The binder, a nanobody, covered a patch of gluconokinase from Lipomycetaceae made up of a glycine-rich loop and neighbouring segments, many of them helical, that carry both charged and nonpolar side chains.

Target sequence: MSHSYTVWVVAGPAGCGKTTVAEFLSKELDAPYVEGDSLHSAENIHKMSIGIALTDDDREPWLKKIVPETFHSIKAQSKPEGQHYGIVTCSALKKKYRDVIRASIRELRDRYGVSVGVRFLFMSMDEEVLLERVRGRQGHYMKESMVASQLRIQELPTVSEIDSVYLNVTHKTPDEVNKLAMQAVRSLP

Starting nanobody: QVQLVESGGGLVQPGGSLRLSCAASGFIFPIYGMNWVRQPPGKGLEWVSGINGPGTETVYADSVEGRFTIIRDNDKKMVYLQMTSLKTEDTAVYYCAKDEDSDGEFMGFDFHHEGQGTQVTVSS

This is the structural model for those sequences.
Amino acid sequence: MSHSYTVWVVAGPAGCGKTTVAEFLSKELDAPYVEGDSLHSAENIHKMSIGIALTDDDREPWLKKIVPETFHSIKAQSKPEGQHYGIVTCSALKKKYRDVIRASIRELRDRYGVSVGVRFLFMSMDEEVLLERVRGRQGHYMKESMVASQLRIQELPTVSEIDSVYLNVTHKTPDEVNKLAMQAVRSLP
Amino acid sequence: QVQLVESGGGLVQPGGSLRLSCAASGFIFPIYGMNWVRQPPGKGLEWVSGINGPGTETVYADSVEGRFTIIRDNDKKMVYLQMTSLKTEDTAVYYCAKDEDSDGEFMGFDFHHEGQGTQVTVSS
Repeated sequence: MSHSYTVWVVAGPAGCGKTTVAEFLSKELDAPYVEGDSLHSAENIHKMSIGIALTDDDREPWLKKIVPETFHSIKAQSKPEGQHYGIVTCSALKKKYRDVIRASIRELRDRYGVSVGVRFLFMSMDEEVLLERVRGRQGHYMKESMVASQLRIQELPTVSEIDSVYLNVTHKTPDEVNKLAMQAVRSLP
Repeated sequence: QVQLVESGGGLVQPGGSLRLSCAASGFIFPIYGMNWVRQPPGKGLEWVSGINGPGTETVYADSVEGRFTIIRDNDKKMVYLQMTSLKTEDTAVYYCAKDEDSDGEFMGFDFHHEGQGTQVTVSS
């Protein structure tokens, strides 16, 4: 199947530099950048604003918007024919979250007759480096236990996730990370 | 587009007080943690204080704890830094910074989308 539209989801735990990479890719590919958190419902925003954690039921409608809303941003550019990209940030820490995002492509096809490819760039770093960053801030709400919990619940892309590239950013400069991110995009057209 | 506009800096004598303001737009303000960072003359960025999205938790660098207070107003999309007992060492350009992620499990330590800053000079 041929895709004229490809959405790259920049994924991974907080603190790995997703926004920096997403902005770099947006510029290099002349692609719209969508902040995935901007797609939350008013109800999800309210919960988060008062410190209530979202459930998977809360996340599912939001995850279903990731690709379609990014696709609409691509279309809004009104570019001539050729390969078109959209960039969106979303932690997507578990495979089941990535599967909800993948499934949303079927809804685009079924409703609008549009074929969109989705790819994941999953960013992560080694626990000890992330903990050093947290310790350097000396803040109590950026606790070591929260870092360990986040990294424990993440599910790195499996070998069967052929639409995904894993990028370990441990001990890499922003320039090195950006270069590797662009290589990942080129590796999965 | 994320925009952060700092104001309220100025020249003040040691022991004095200032209140910095940051007006935020272009993102869903109440779900992101916000920070103040500063750049002293000839030095790199130094984190000063942070506040989570709900405004229920605050943290401070050891050098400012007890003298500075971070406050947010989610309705007005504003962050403030109330500074008291100012020292010459507090002289710096102060920046407001948005956390990278909104999921509530981390306050970011990757300070993206800095504003233009506001100068604070503490001098006799």

All structures and effects on binding described here were a prediction model's estimates, not measurements. Residues are numbered sequentially along each chain, not by an antibody scheme, and each mutant was compared with the reference, the best design up to that point.

## Mutant 1: M107G

Binder Met107 rested against target Met142. With M107G engineered in, the nanobody was predicted to be a tighter partner and became the reference. Gly107 made a backbone-to-backbone hydrogen bond with target Tyr141, perhaps because losing the side chain let the main chains approach.

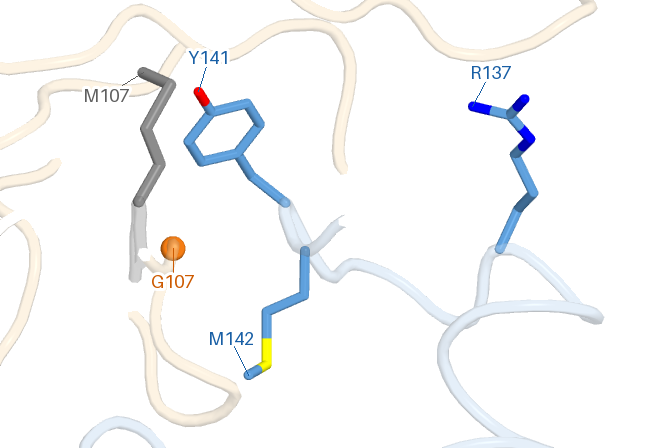
M107G near target Arg137, Tyr141 and Met142, with the old side chain gray, the new residue orange and target residues blue. The close-ups each come from a single predicted structure, whose polar contacts are dashed; the text counts only contacts that most of the models share.

## Mutant 2: S102A

Binder Ser102 hydrogen-bonded to target Asp37 through both side chain and backbone. According to the prediction, S102A bound better than the reference, and it was kept. Ala102 retained the backbone bond and packing, so the hydroxyl was apparently dispensable. The pose shifted: binder Glu105 gained a salt bridge with target Arg59, while binder Phe109 left target Gly15 and Leu130.

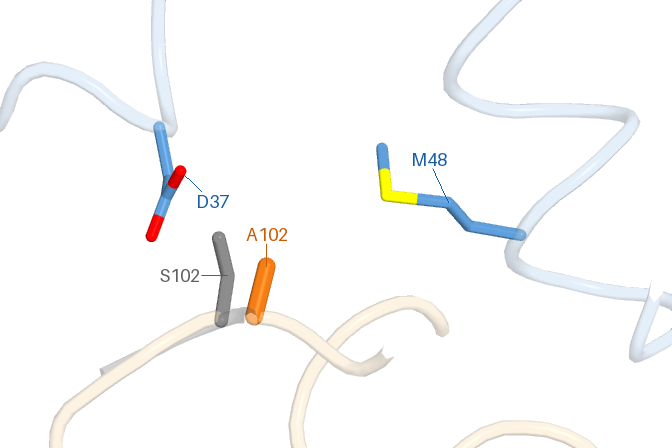
S102A beside target Asp37 and Met48.

## Mutant 3: P54Q

Binder Pro54 lay against target Ser49, Ile50 and Gly51. For P54Q, predicted binding deteriorated sharply, and the reference stood. The nanobody could not be placed reliably; the compact, rigid proline may suit this helix end better than a flexible polar chain.

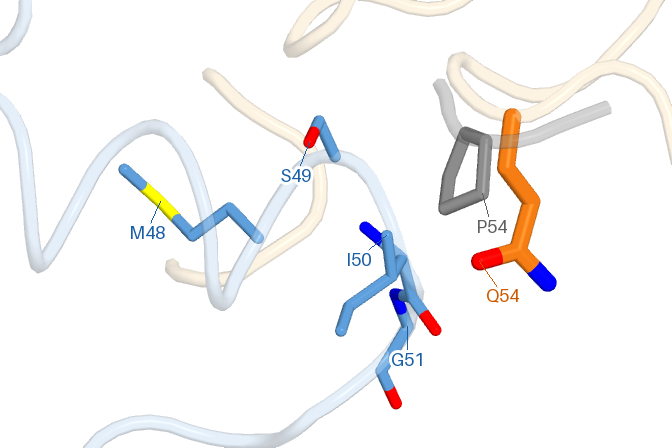
P54Q with target Met48, Ser49, Ile50 and Gly51.

## Mutant 4: Y32T and V59I

Binder Tyr32 hydrogen-bonded to target Glu35, and binder Val59 touched target Tyr141. With both replaced, the nanobody was expected to be a far looser partner and was dropped. No trustworthy pose emerged. Threonine may have been too short to reach Glu35, but neither replacement was tested alone.

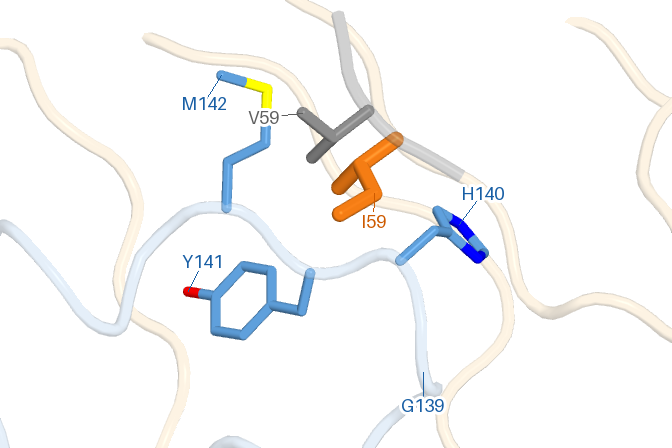
V59I near target His140, Tyr141 and Met142.

## Mutant 5: P54K and F109L

Binder Pro54 contacted target Ser49 through Gly51, and binder Phe109 leaned on target His140. The double mutant was predicted to bind far worse than the reference and was discarded. Its placement was uncertain. The result resembled that of P54Q, consistent with a need for proline, though F109L may have contributed.

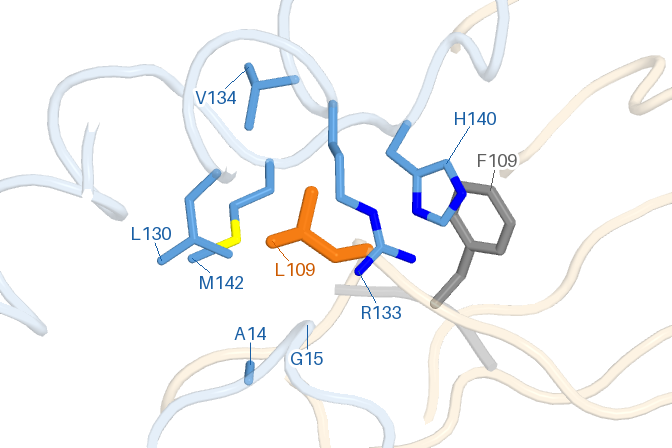
F109L among target Gly15, Leu130, Val134 and His140.

## Mutant 6: D103F

Binder Asp103 only grazed target Met48. For D103F, modelled binding deteriorated greatly, so aspartate stayed. Phe103 packed against Met48, but the pose moved. A hydrogen bond to the target's Gly15 backbone passed from binder Glu100 to Asp101, which lost its bond to target Ser91. The bulky ring may have disturbed these polar neighbours.

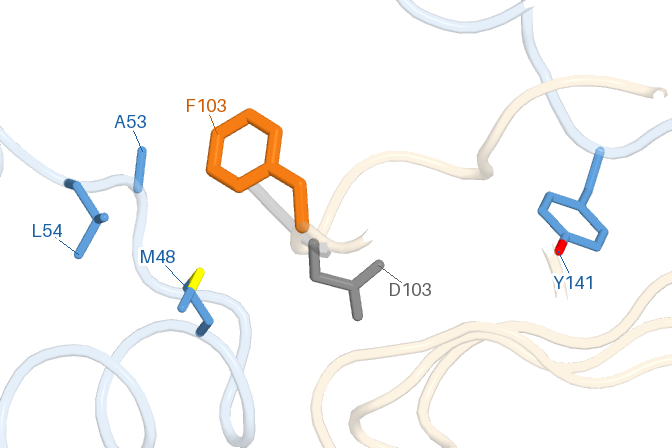
D103F with target Met48, Ala53, Leu54 and Tyr141.

## Mutant 7: I28L and P30Y

Binder Ile28 sat against target Ser38 and Ile45, while binder Pro30 brushed target Ser49. Together the replacements gave a much looser predicted partner and were not kept. With no dependable pose, contacts could not explain the loss or assign it to either change.

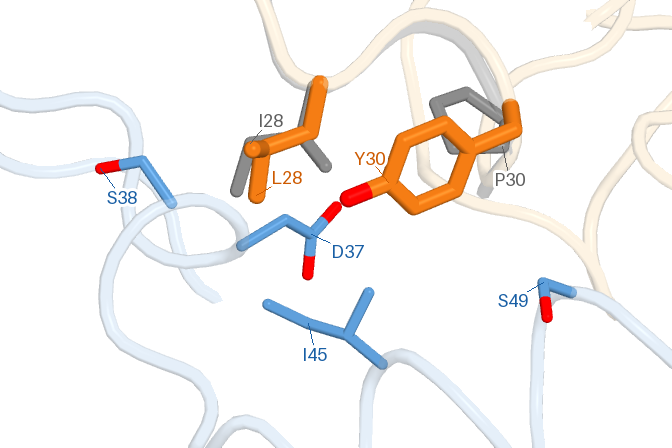
I28L and P30Y near target Ser38, Ile45 and Ser49.

## Mutant 8: F106I

Binder Phe106 packed against target Gln150. According to the prediction, F106I bound worse, and the reference remained. Ile106 still met Gln150, and binder Phe109 gained packing on target Gly15, Leu130 and Val134. However, binder Glu105 lost its salt bridge with target Arg59, which possibly outweighed that gain.

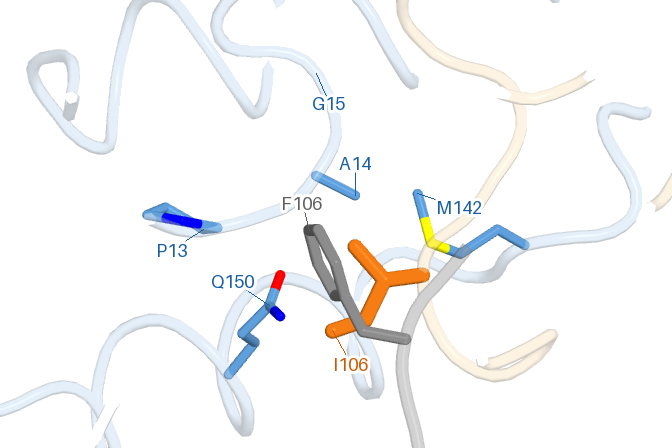
F106I with target Ala14, Met142 and Gln150.

## Mutant 9: N35Y

Binder Asn35 had no consistent contact with the target. For N35Y, computed binding deteriorated, and the replacement was set aside. Tyr35 made no lasting contact either, suggesting an indirect effect. Binder Phe109 reached target Val134, but the bridge from binder Glu105 to target Arg59 again disappeared.

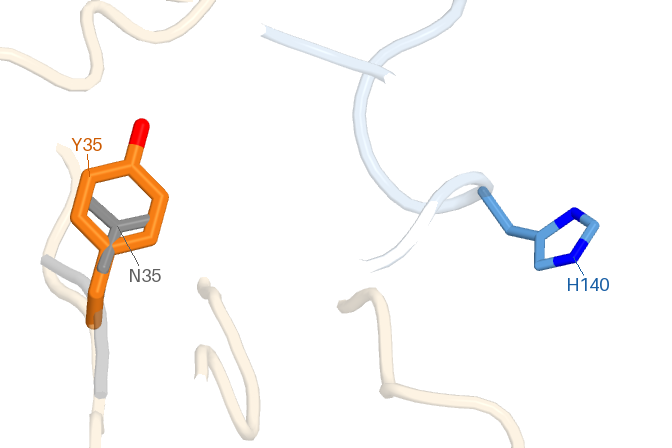
N35Y and target His140.

## Mutant 10: E100Q

Binder Glu100 hydrogen-bonded to the backbone of target Gly15, Lys18 and Thr19 and formed a salt bridge with Lys18. With E100Q built in, the nanobody was a looser partner in the model, so glutamate stayed. Gln100 merely touched Thr19, and the shifted pose lost bonds to target Ser91 and Arg59. Glycine-rich loops of this kind typically cradle phosphate with their backbone NH groups, so a neutral amide was probably a poor substitute for a carboxylate.

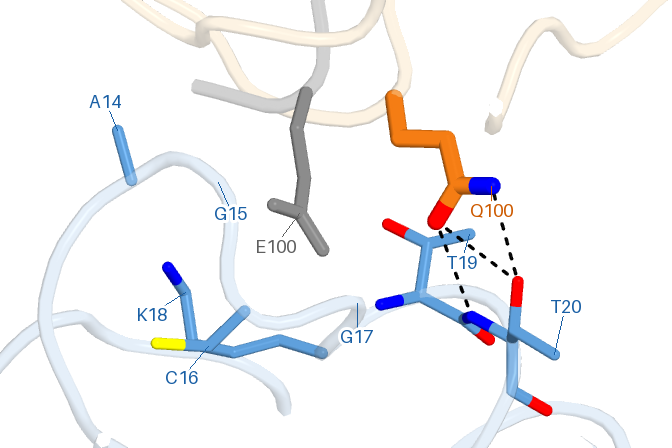
E100Q at target Ala14 through Thr20.

## Mutant 11: F106Y

Binder Phe106 still lay on target Gln150. The F106Y mutant was predicted to bind worse than the reference and was dropped. Tyr106 reached target Met146 and Ser149 as well as Gln150, while binder Pro54 lost target Gly51. The wider contact may not have repaid the cost of accommodating a hydroxyl.

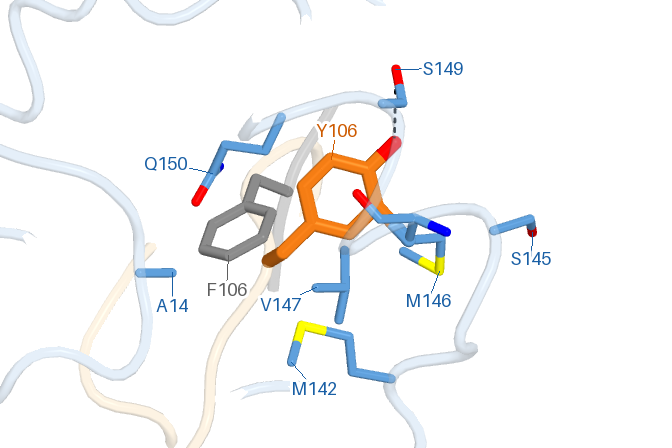
F106Y beside target Met146, Ser149 and Gln150.

## Mutant 12: Y32R and E105P

Binder Tyr32 hydrogen-bonded to target Glu35, and binder Glu105 paired with target Arg59. For this mutant, predicted binding improved, and both replacements were carried forward. In a shifted pose, Arg32 formed salt bridges with target Glu35 and Asp37, Pro105 settled against target Met146 and Gln150, and binder Asp103 took over the Arg59 bridge. Matching the acidic patch while keeping Arg59 paired plausibly helped, although the two replacements' effects could not be separated.

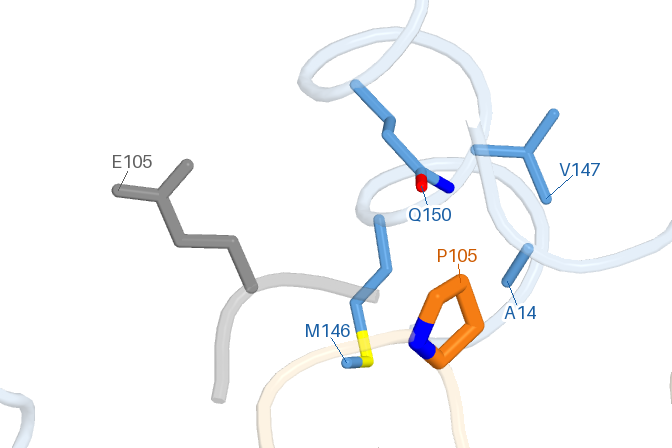
E105P near target Met146 and Gln150, with the old binder laid onto the new pose.

## Mutant 13: F109D

Binder Phe109 now contacted target Val134 and Val147. Introducing F109D made the nanobody a looser predicted partner, and the reference held. Asp109 only skimmed target Gly15, and binder His112 lost a hydrogen bond to target Glu23. A short, charged side chain presumably could not replace the ring's hydrophobic packing.

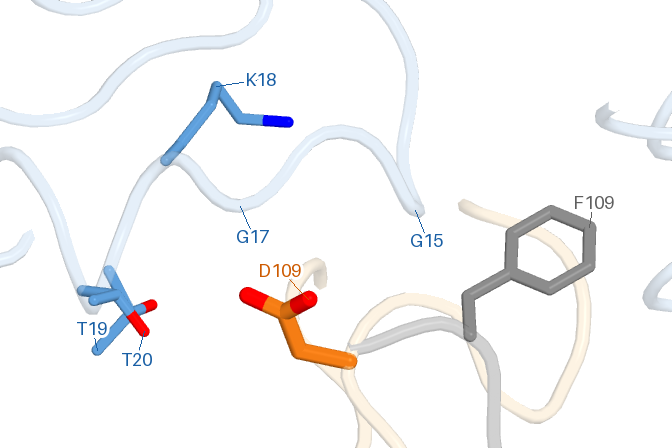
F109D near target Gly15, Gly17 and Thr20, with the old binder laid onto the new pose.

## Mutant 14: V59S and H113R

Neither Val59 nor His113 of the binder touched the target steadily at this stage. According to the prediction, the double mutant bound worse, and it was not adopted. Ser59 made marginal contact with target Lys143 and Arg113 found no regular partner, leaving the decline unexplained.

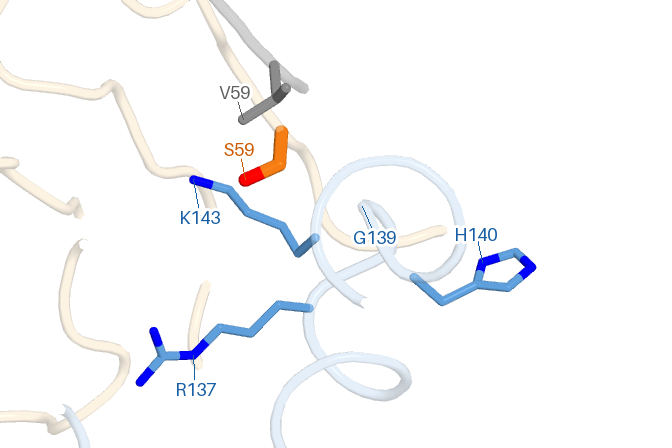
V59S with target Arg137, His140 and Lys143.

## Mutant 15: F106I

In the current reference, binder Phe106 only brushed target Met142, Lys143 and Met146. For F106I in this background, predicted binding improved, and the mutant became the reference. Ile106 hardly touched Met146, but the pose shifted, bringing binder Glu100 against target Ala14 and binder Ala102 against target Met48. The contrast with mutant 8 may reflect the new neighbours: binder Pro105 now covered target Gln150, and the Arg59 bridge no longer depended on position 105.

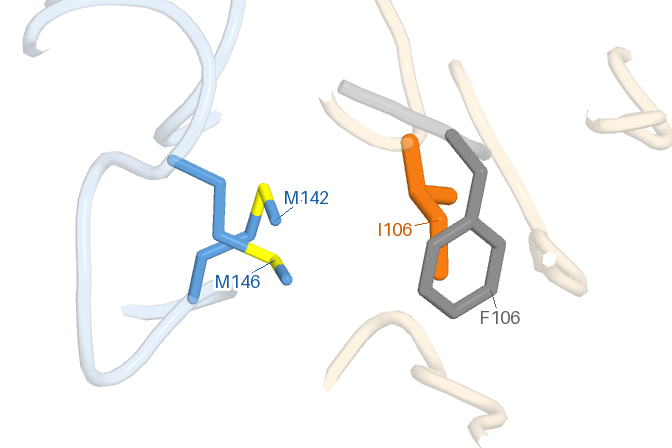
F106I beside target Met142 and Met146.

## Mutant 16: P30V and H112D

Binder Pro30 and His112 lightly touched target Ser49 and Thr20, respectively. With both replaced, the nanobody was expected to be an essentially unchanged partner, and the reference was retained. Val30 packed against Ser49, Asp112 against target Pro174, and binder Phe111 against target Arg133. These gains were perhaps offset as binder Ile31 lost Ser49 and binder Pro54 lost target Gly51.

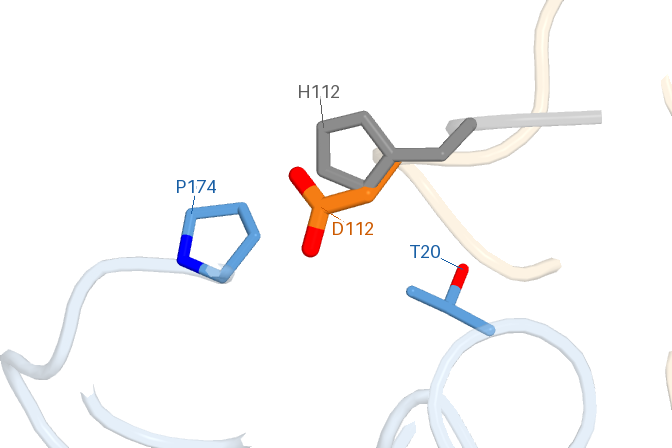
H112D with target Thr20 and Pro174.

## The resulting design

The best design was mutant 15, carrying Y32R, S102A, E105P, F106I and M107G. Its predicted binding was far better than that of the starting nanobody, with moderate confidence in the modelled interface.

Final sequence: QVQLVESGGGLVQPGGSLRLSCAASGFIFPIRGMNWVRQPPGKGLEWVSGINGPGTETVYADSVEGRFTIIRDNDKKMVYLQMTSLKTEDTAVYYCAKDEDADGPIGGFDFHHEGQGTQVTVSS

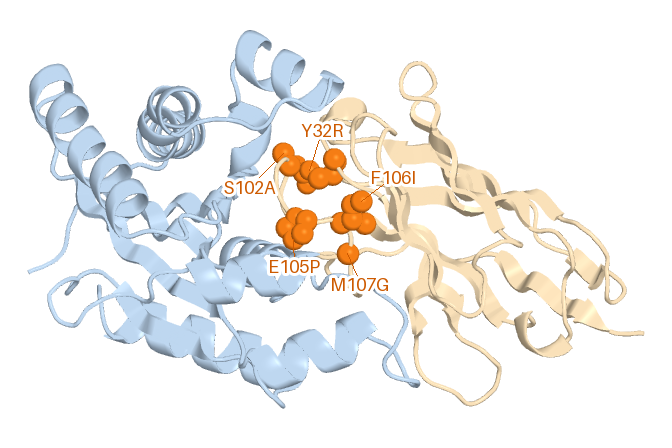
The whole final complex, with the target pale blue, the binder pale orange and side chains that differ from the start as orange spheres.

The predictions favored an acidic anchor at the target's glycine-rich loop. Binder Glu100 bonded to the backbone from Gly15 to Thr19, and both it and Asp101 paired with target Lys18. Around this anchor they favored complementary charges, with binder Arg32 facing target Glu35 and Asp37 and binder Asp103 facing target Arg59.

Nonpolar binder residues supplied the packing: Ile28, Ile31 and Pro54 along the target's Ser38 to Gly51 stretch, a small Ala102 by Asp37 and Met48, and Pro105 on Met146 and Gln150. Glycine was preferred to methionine at binder position 107, and isoleucine to phenylalanine at 106 only once Arg32 and Pro105 were present. In the binder, the predictions argued against neutralizing Glu100, exchanging Pro54 for a long polar residue, and placing phenylalanine at 103, tyrosine at 35 or 106, or aspartate at 109.